Designing a minibinder for a Maribacter TonB-dependent receptor

The target is a TonB-dependent receptor from Maribacter, possibly just one domain of it.

Target sequence: MKQLLFVFLFVVFYNVSAQSNGVLSGKVLDAEIYNEPLLMASLSLKGTPWKAQTNFNGNFEITEVTPGRYTLQISFLGYETVEVPVEIKDGERLDVLQSLKAKSLPTLPASVVSAKEDYATDSQISGFKK

Starting binder: DEKEEFLKKVEEFKERLKKKIKKYGIGKMSEEQIDELFKLIYNFKDLSIKQGNYEPSDKFFDRVDRGFDRIVLNQ

Predicted complex (target, then binder):
């Protein structure tokens, strides 16, 4: 009798531990261009083989993700990489919306940034300036 | 042929980018960064051909150019 009870509990535990995969989807925007969609951005769940890339509309989808906690890394050449903690629950579809900023340029004097300033101080500048 | 024109644009962009790397990128980009850059261009070309959609090319090239400039200026 006790032996039958243990076998029954063992079978029940095996059946209960089944998981179903989730989906992580969303959109990546370009903060440098008025949050326009950012195409060809790279997405990965750090330390896993799950990867994606945004399409021409800035959308992505990572399917068949096992439930768990991950760090979503979003990157594009010359942009600040964003890392987003995500938790994928059993059978869940999770949507994210992320905007990427371009990496900061060194701060430049206004005169270097704007040729207008050199241009506006004028007369002896034209003709022989580099 | 729209595809042929696109492929020509891609090759012209790659050549301009190679010259830009030689002129401005020496000592500022690793071999790995350069490889990733050309891999990105290849992936864009492949996606454009698979979808038969070449309209995003100018936007993509501009973003790659700006991305290059930001890498070079942050060294």
């Amino acid at each position: 009798m006790k032996q039958l009870l243990f076998v029954f509990l063992f079978v029940v535990f095996y059946n209960v531990s089944a998981q179903s995969n989730g989906v992580l989807s969303g959109k990546v925007l370009d903060a440098e261009i008025y949050n326009e969609p950012l195409l060809m951005a790279s997405l990965s769940l750090k330390g896993t083989p799950w990867k994606a890339q945004t399409n021409f509309n800035g959308n992505f989808e990572i399917t068949e993700v096992t439930p768990g906690r991950y760090t979503l890394q979003i990157s594009f050449l010359g942009y600040e990489t964003v890392e987003v903690p995500v938790e994928i629950k059993d059978g869940e579809r999770l949507d994210v919306l992320q905007s990427l900023k371009a990496k900061s340029l060194p701060t430049l004097p206004a005169s270097v940034v704007s040729a207008k300033e050199d241009y506006a101080t004028d007369s002896q500048i034209s003709g022989f300036k580099k | 042929d729209e595809k042929e024109e696109f492929l020509k644009k891609v090759e012209e962009f790659k050549e301009r980018l190679k010259k830009k790397i030689k002129k401005y990128g020496i000592g500022k980009m690793s071999e790995e960064q350069i490889d990733e850059l050309f891999k990105l261009i290849y992936n864009f070309k492949d996606l454009s051909i698979k979808q038969g959609n070449y309209e995003p090319s100018d936007k993509f090239f501009d973003r790659v150019d700006r991305g290059f400039d930001r890498i070079v200026l942050n060294q």

All structures and binding effects described here are computed predictions, and none has been measured.

1. Problem: In the binder's second helix, L47 rests against target F56; in its third, G67 grazes target L77 and G78. What would you expect L47F with G67Y to do to binding? Solution: Probably weaken it greatly, so the starting design stays. The variant cannot be placed reliably on the target. Both changes add bulk and may crowd the interface.

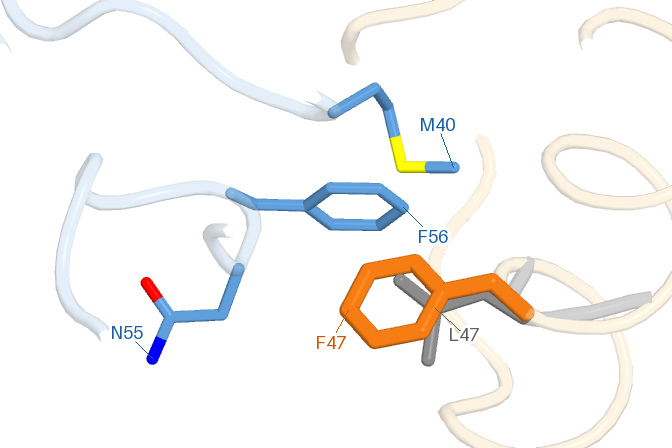
L47F near target M40, N55 and F56, with the old side chain gray, the new one orange and target residues blue, as in every close-up. Dashes in these pictures mark polar contacts in a single prediction; the description keeps to bonds found in a majority of the models.

2. Problem: Binder I71, in the third helix, leans on target L77. Should the I71V variant bind worse than the best design so far? Solution: No, it is predicted to bind better, and it is kept. Valine holds the same hydrophobic contact with one carbon fewer, so the contacts do not explain the gain.

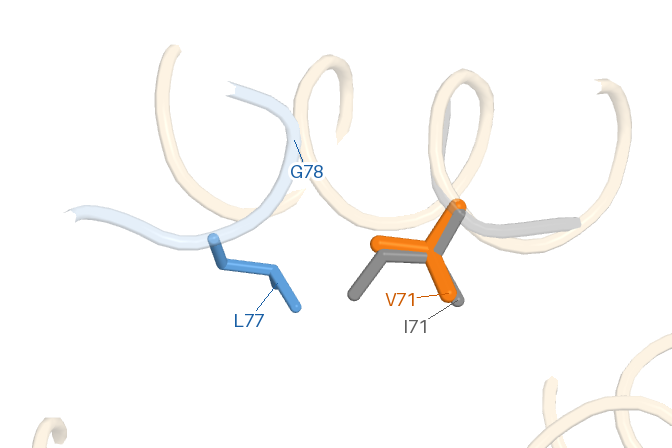
I71V beside target L77 and G78.

3. Problem: Binder N43, in the second helix, brushes target M40 and Q53, while binder L73, in the third, lies against target L105, P106 and L108. Would N43D with L73A make a stronger or a weaker candidate? Solution: Stronger, the prediction says, and both changes carry forward. D43 hydrogen-bonds to target Q53, and A73 retains only target P106. The binder shifts, bringing its Q51 onto target F56 and its F60 onto target F76, while its K59 and R63 lose some contacts. The new bond or the smaller side chain could be responsible.

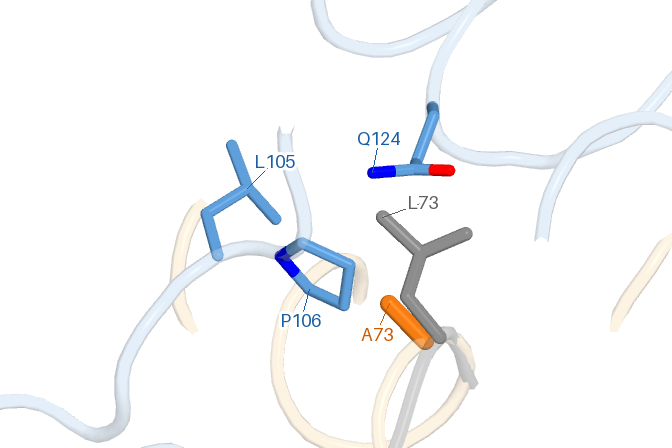
L73A with target L105, P106 and Q124.

4. Problem: In the third helix, binder R63 forms salt bridges with target D30 and E36 and touches target L38 and F76; binder R66 just reaches target I33. Does R63W with R66E compromise binding? Solution: Yes, severely in the prediction, and the pair is dropped. No dependable complex emerges. Trading two positive charges for a large ring and an acid probably suits this acidic patch poorly.

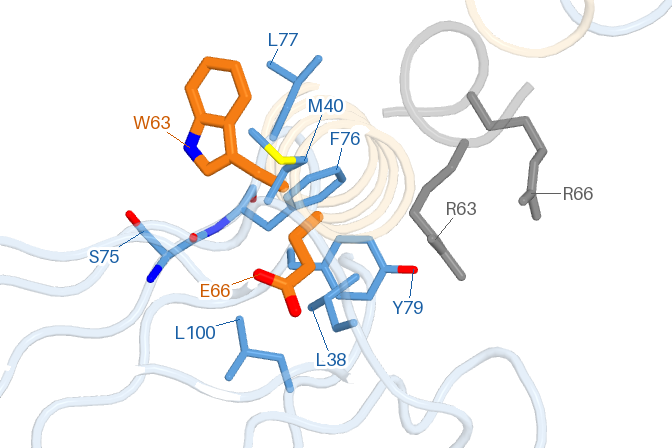
R63W and R66E, with target residues including L38, F76 and Y79.

5. Problem: Binder F44, in the second helix, nestles among target L39, M40 and F56. Is F44Y bad news for binding? Solution: No, the predicted effect is about neutral, and F44 stays. Tyrosine keeps all three partners, suggesting that the ring matters and the hydroxyl is tolerated. With a shift in position, binder L47 gains target M40 and binder F60 loses target F76.

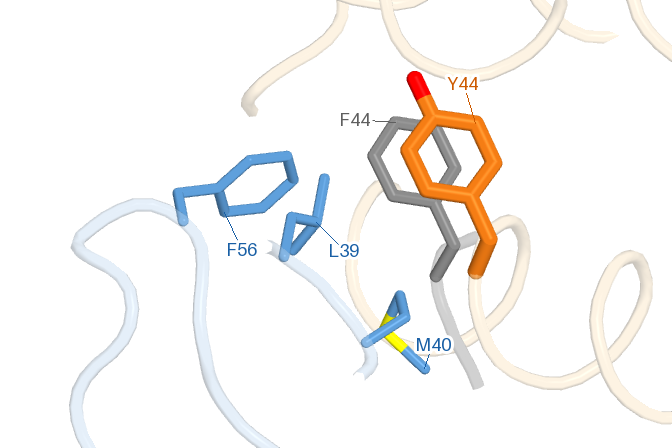
F44Y among target L39, M40 and F56.

6. Problem: Binder L40, in the second helix, covers target M40 and F76. Binder R70, in the third, runs along target G78, A102, K103 and L105, hydrogen-bonding to the K103 backbone. What should L40Q with R70S do to binding? Solution: Probably weaken it greatly, so neither is kept. Q40 only skims target F76 and L77, and S70 reaches just target G78, bonding to its backbone. Lost packing at either site could explain the drop.

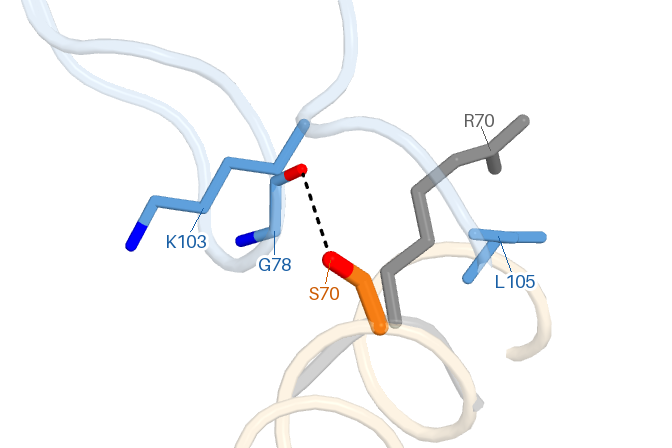
R70S near target G78, K103 and L105.

7. Problem: In the third helix, binder F60 presses against target L39, M40 and F76, and binder V64 lightly touches target F76 and L77. Should F60L with V64F bind worse than the best design so far? Solution: Yes, far worse by prediction, and the pair is set aside. The binder's placement becomes uncertain. A ring one helical turn along may be unable to replace the one removed, or may itself clash.

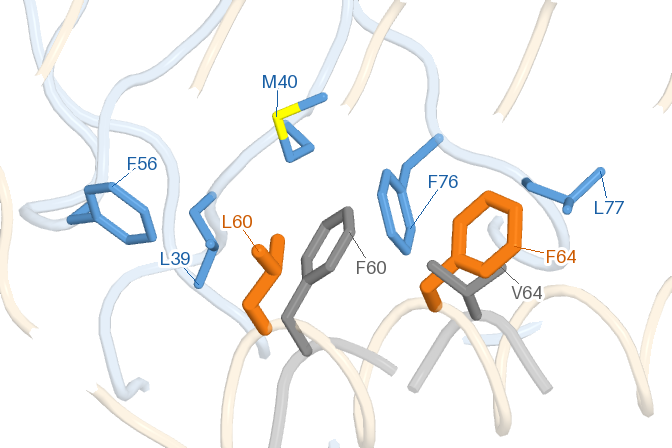
F60L and V64F facing target L39, M40, F56, F76 and L77.

8. Problem: Binder N53, in the loop between the second and third helices, touches target F56; binder F68, in the third helix, grazes target L77. Is N53P with F68D a stronger or a weaker candidate? Solution: Much weaker, the model suggests, so both are discarded. It finds no convincing arrangement of the two proteins. Proline could distort the loop, or aspartate could put a charge in hydrophobic surroundings.

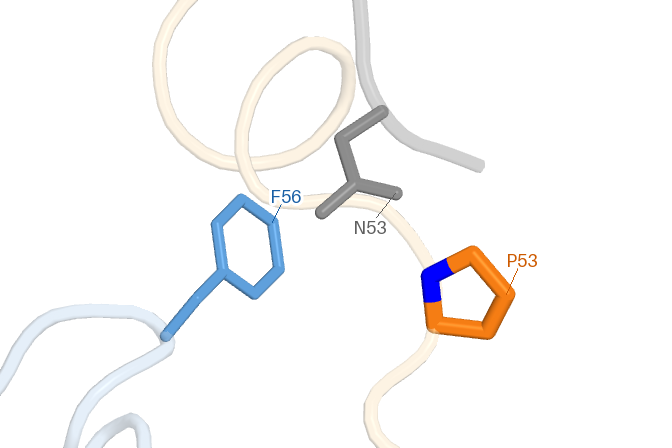
N53P next to target F56.

9. Problem: Binder R63 pairs with target D30 and E36 and lies against target L38 and F76. Does R63H alone compromise binding? Solution: Yes, predicted binding falls, and R63 stays. Histidine keeps both hydrophobic contacts and hydrogen-bonds to target D30, but both salt bridges go. The binder shifts: its R66 picks up target D30, while its D43 loses target Q53. A shorter, mostly neutral side chain seems a poor match for two carboxylates.

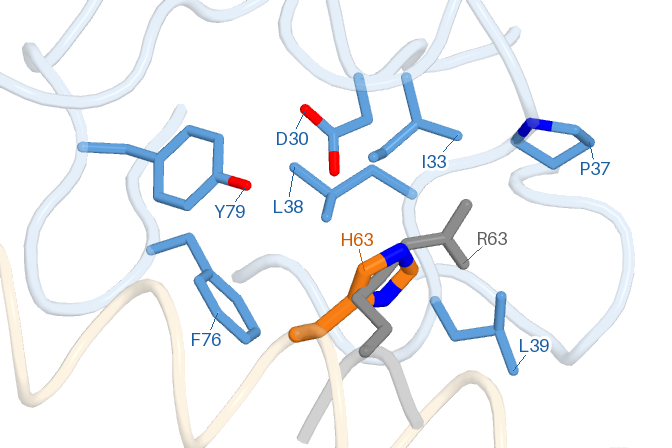
R63H with target residues including D30, L38 and F76.

10. Problem: Binder F68 has only a glancing contact with target L77. Is F68G bad news? Solution: Yes, predicted binding suffers badly, and F68 stays. No trustworthy complex forms, which so slight a contact cannot explain. The ring may support the binder's own fold, and glycine also destabilizes helices. Losing that ring might have been enough in step 8 too.

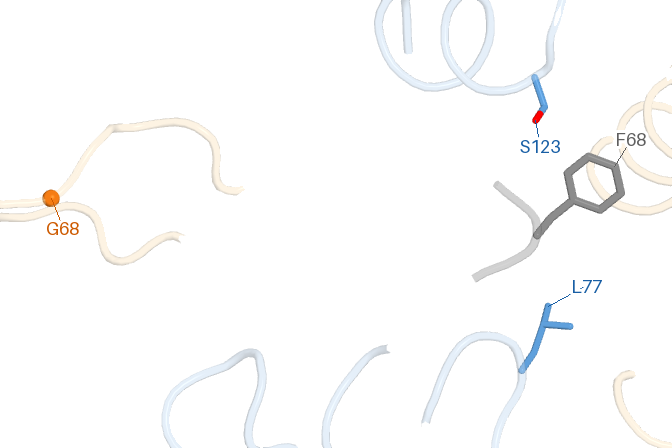
F68G near target L77 and S123.

11. Problem: In the second helix, binder L47 now contacts target N55 and F56, and binder S48 brushes target F56. What would you expect of L47D with S48M? Solution: Probably much weaker binding, so neither carries forward. M48 reaches target F56, but D47 leaves it and only skims target M40. The binder moves, its L40 losing target F76 and its D43 losing target Q53. An acid beside this hydrophobic patch is a plausible cause, though it is not tested alone.

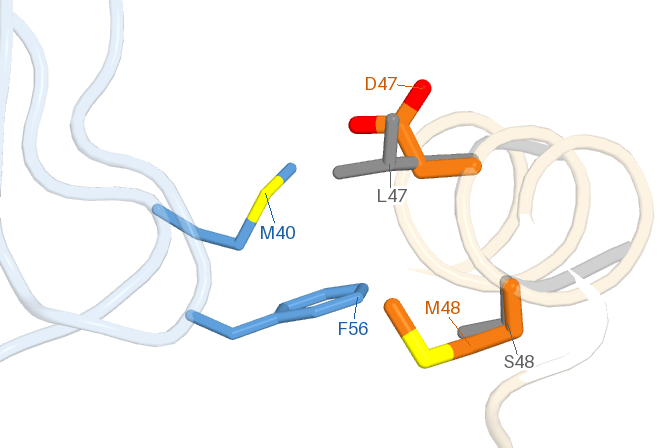
L47D and S48M beside target M40 and F56.

12. Problem: Binder N53 touches target F56, and binder R70 spans target G78, A102, K103 and L105. Should N53Y with R70Y bind worse than the best design so far? Solution: Yes, it is expected to bind far worse, and it is dropped. Y53 still meets target F56. Y70 contacts target G78, Y79 and A102 but gives up K103, backbone bond included, and L105. Arginine's flexible reach may matter, although the loop change could also be costly.

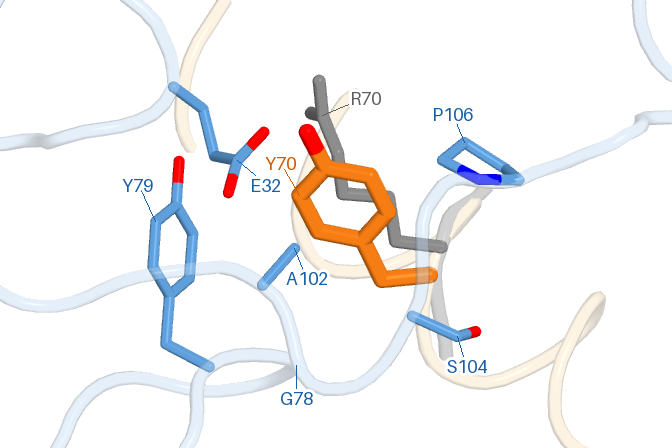
R70Y with target residues including G78, Y79 and A102.

13. Problem: Binder L47 lies on target N55 and F56, and binder R63 bridges target D30 and E36. Would L47A with R63K be a stronger or a weaker candidate? Solution: Stronger, by prediction, and this becomes the best design so far. A47 still touches target F56, and K63 preserves both salt bridges and the contacts with target L38 and F76. Trimmer side chains may let the shifted binder settle better, but neither change can claim the credit alone.

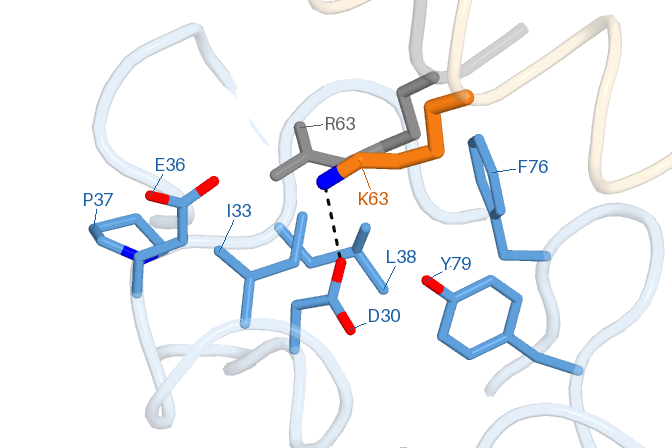
R63K with target residues including D30, E36, L38 and F76.

14. Problem: Binder F60 meets target L39, M40 and F76, while binder R70 now lies along target G78, A102 and L105. Does F60T with R70L compromise binding? Solution: Yes, the predicted loss is large, and both are rejected. The model cannot settle on a binding position. Each change shortens a side chain with several partners, so either could leave a gap.

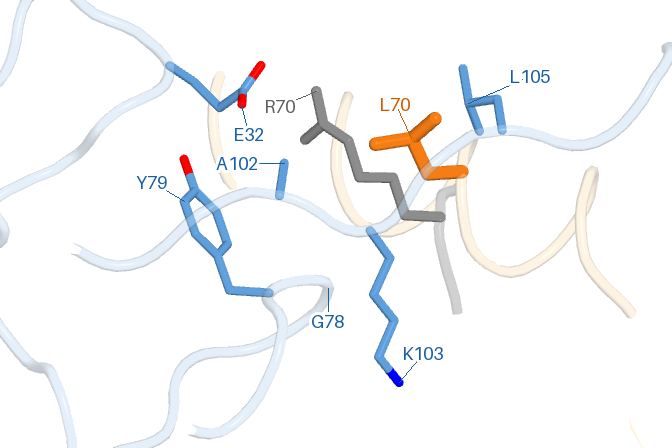
R70L near target residues including G78, A102 and L105.

15. Problem: Binder K39, in the second helix, has no lasting target contact, and binder K63 pairs with target D30 and E36. Is K39Q with K63R bad news? Solution: Yes, predicted binding drops sharply, so both lysines stay. Q39 also makes no lasting contact, while R63 keeps target D30 but loses E36, L38 and F76. Arginine reached all of these earlier, so its fit may depend on nearby changes such as L47A, or K39Q may act indirectly.

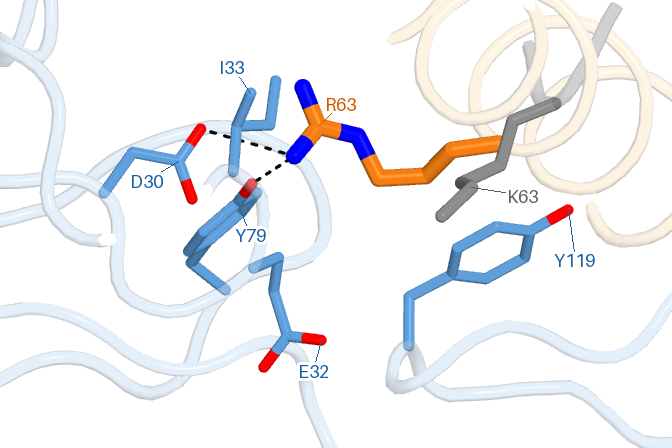
K63R with target residues including D30, E32 and I33.

16. Problem: Binder Q51, late in the second helix, rests on target F56, and binder K63 holds its two salt bridges. What should Q51R with K63Y do to binding? Solution: Probably weaken it greatly, and neither is kept. The complex cannot be modelled with confidence. Tyrosine cannot supply the charge for those bridges, which fits steps 4 and 9, though R51 may contribute.

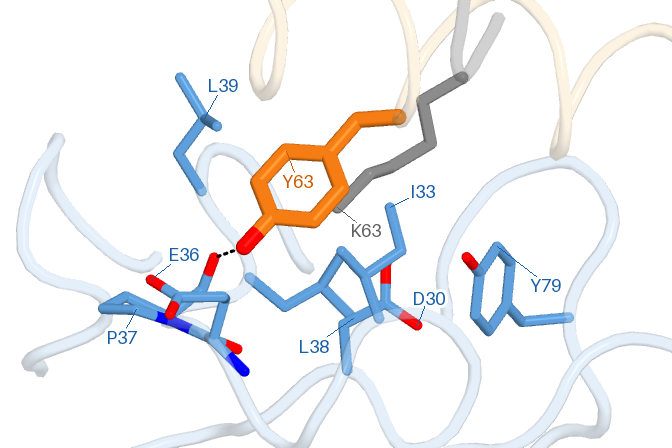
K63Y with target residues including D30, E36 and L38.

17. Problem: Binder L40 now contacts target F76, and binder A73 contacts target P106. Should L40N with A73S bind worse than the best design so far? Solution: Yes, it is predicted to be worse, and it is not kept. N40 trades target F76 for hydrogen bonds to target Q53 and the M40 backbone, and S73 only brushes target L105 and P106. Binder K59 also loses its salt bridge to target E36. The new bonds apparently do not repay these losses.

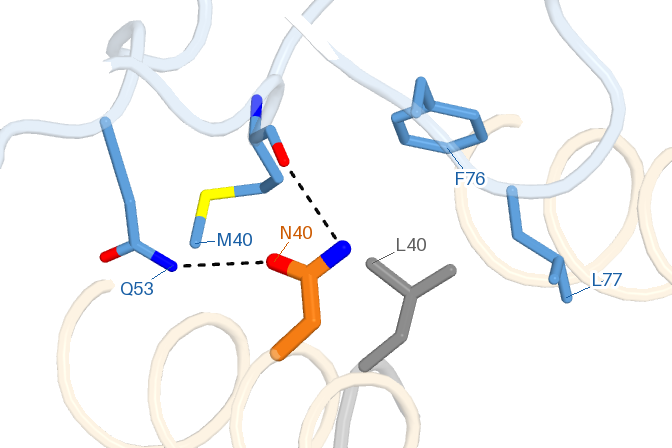
L40N with target M40, Q53, F76 and L77.

The best design overall comes from step 13 and carries N43D, L47A, R63K, I71V and L73A. It is predicted to bind far better than the start, with a confidently modelled interface.

Final binder: DEKEEFLKKVEEFKERLKKKIKKYGIGKMSEEQIDELFKLIYDFKDASIKQGNYEPSDKFFDKVDRGFDRVVANQ

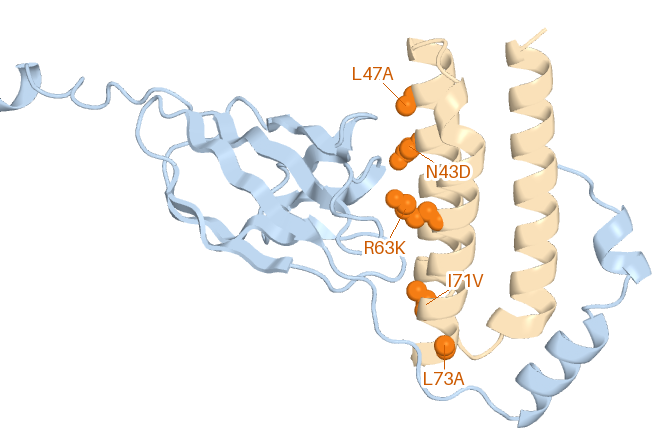
The final complex, with the target pale blue, the binder pale orange and side chains that differ from the start as orange spheres.

What does this target want? The predictions favor hydrophobic cover for target L39, M40, F56 and F76, supplied by leucine at binder position 40, phenylalanine or tyrosine at 44 and phenylalanine at 60. Binder A47, Q51, N53 and P56 surround target F56. Positive charge suits target D30 and E36: binder K63 pairs with both, and binder K59 with E36.

Around the edges, the favored design has a long arginine at binder position 70, valine at 71 against target L77, and alanine at 73 against target P106. Binder D43 and N74 hydrogen-bond to target Q53 and the target S104 backbone, respectively.

The predictions argue against losing the charge at binder position 63 or replacing binder F68 with glycine, despite its slight target contact. Less certainly, because these changes come in pairs, they disfavor polar residues at binder position 40, an acid or a ring at 47, and replacements for binder N53, F60 or R70.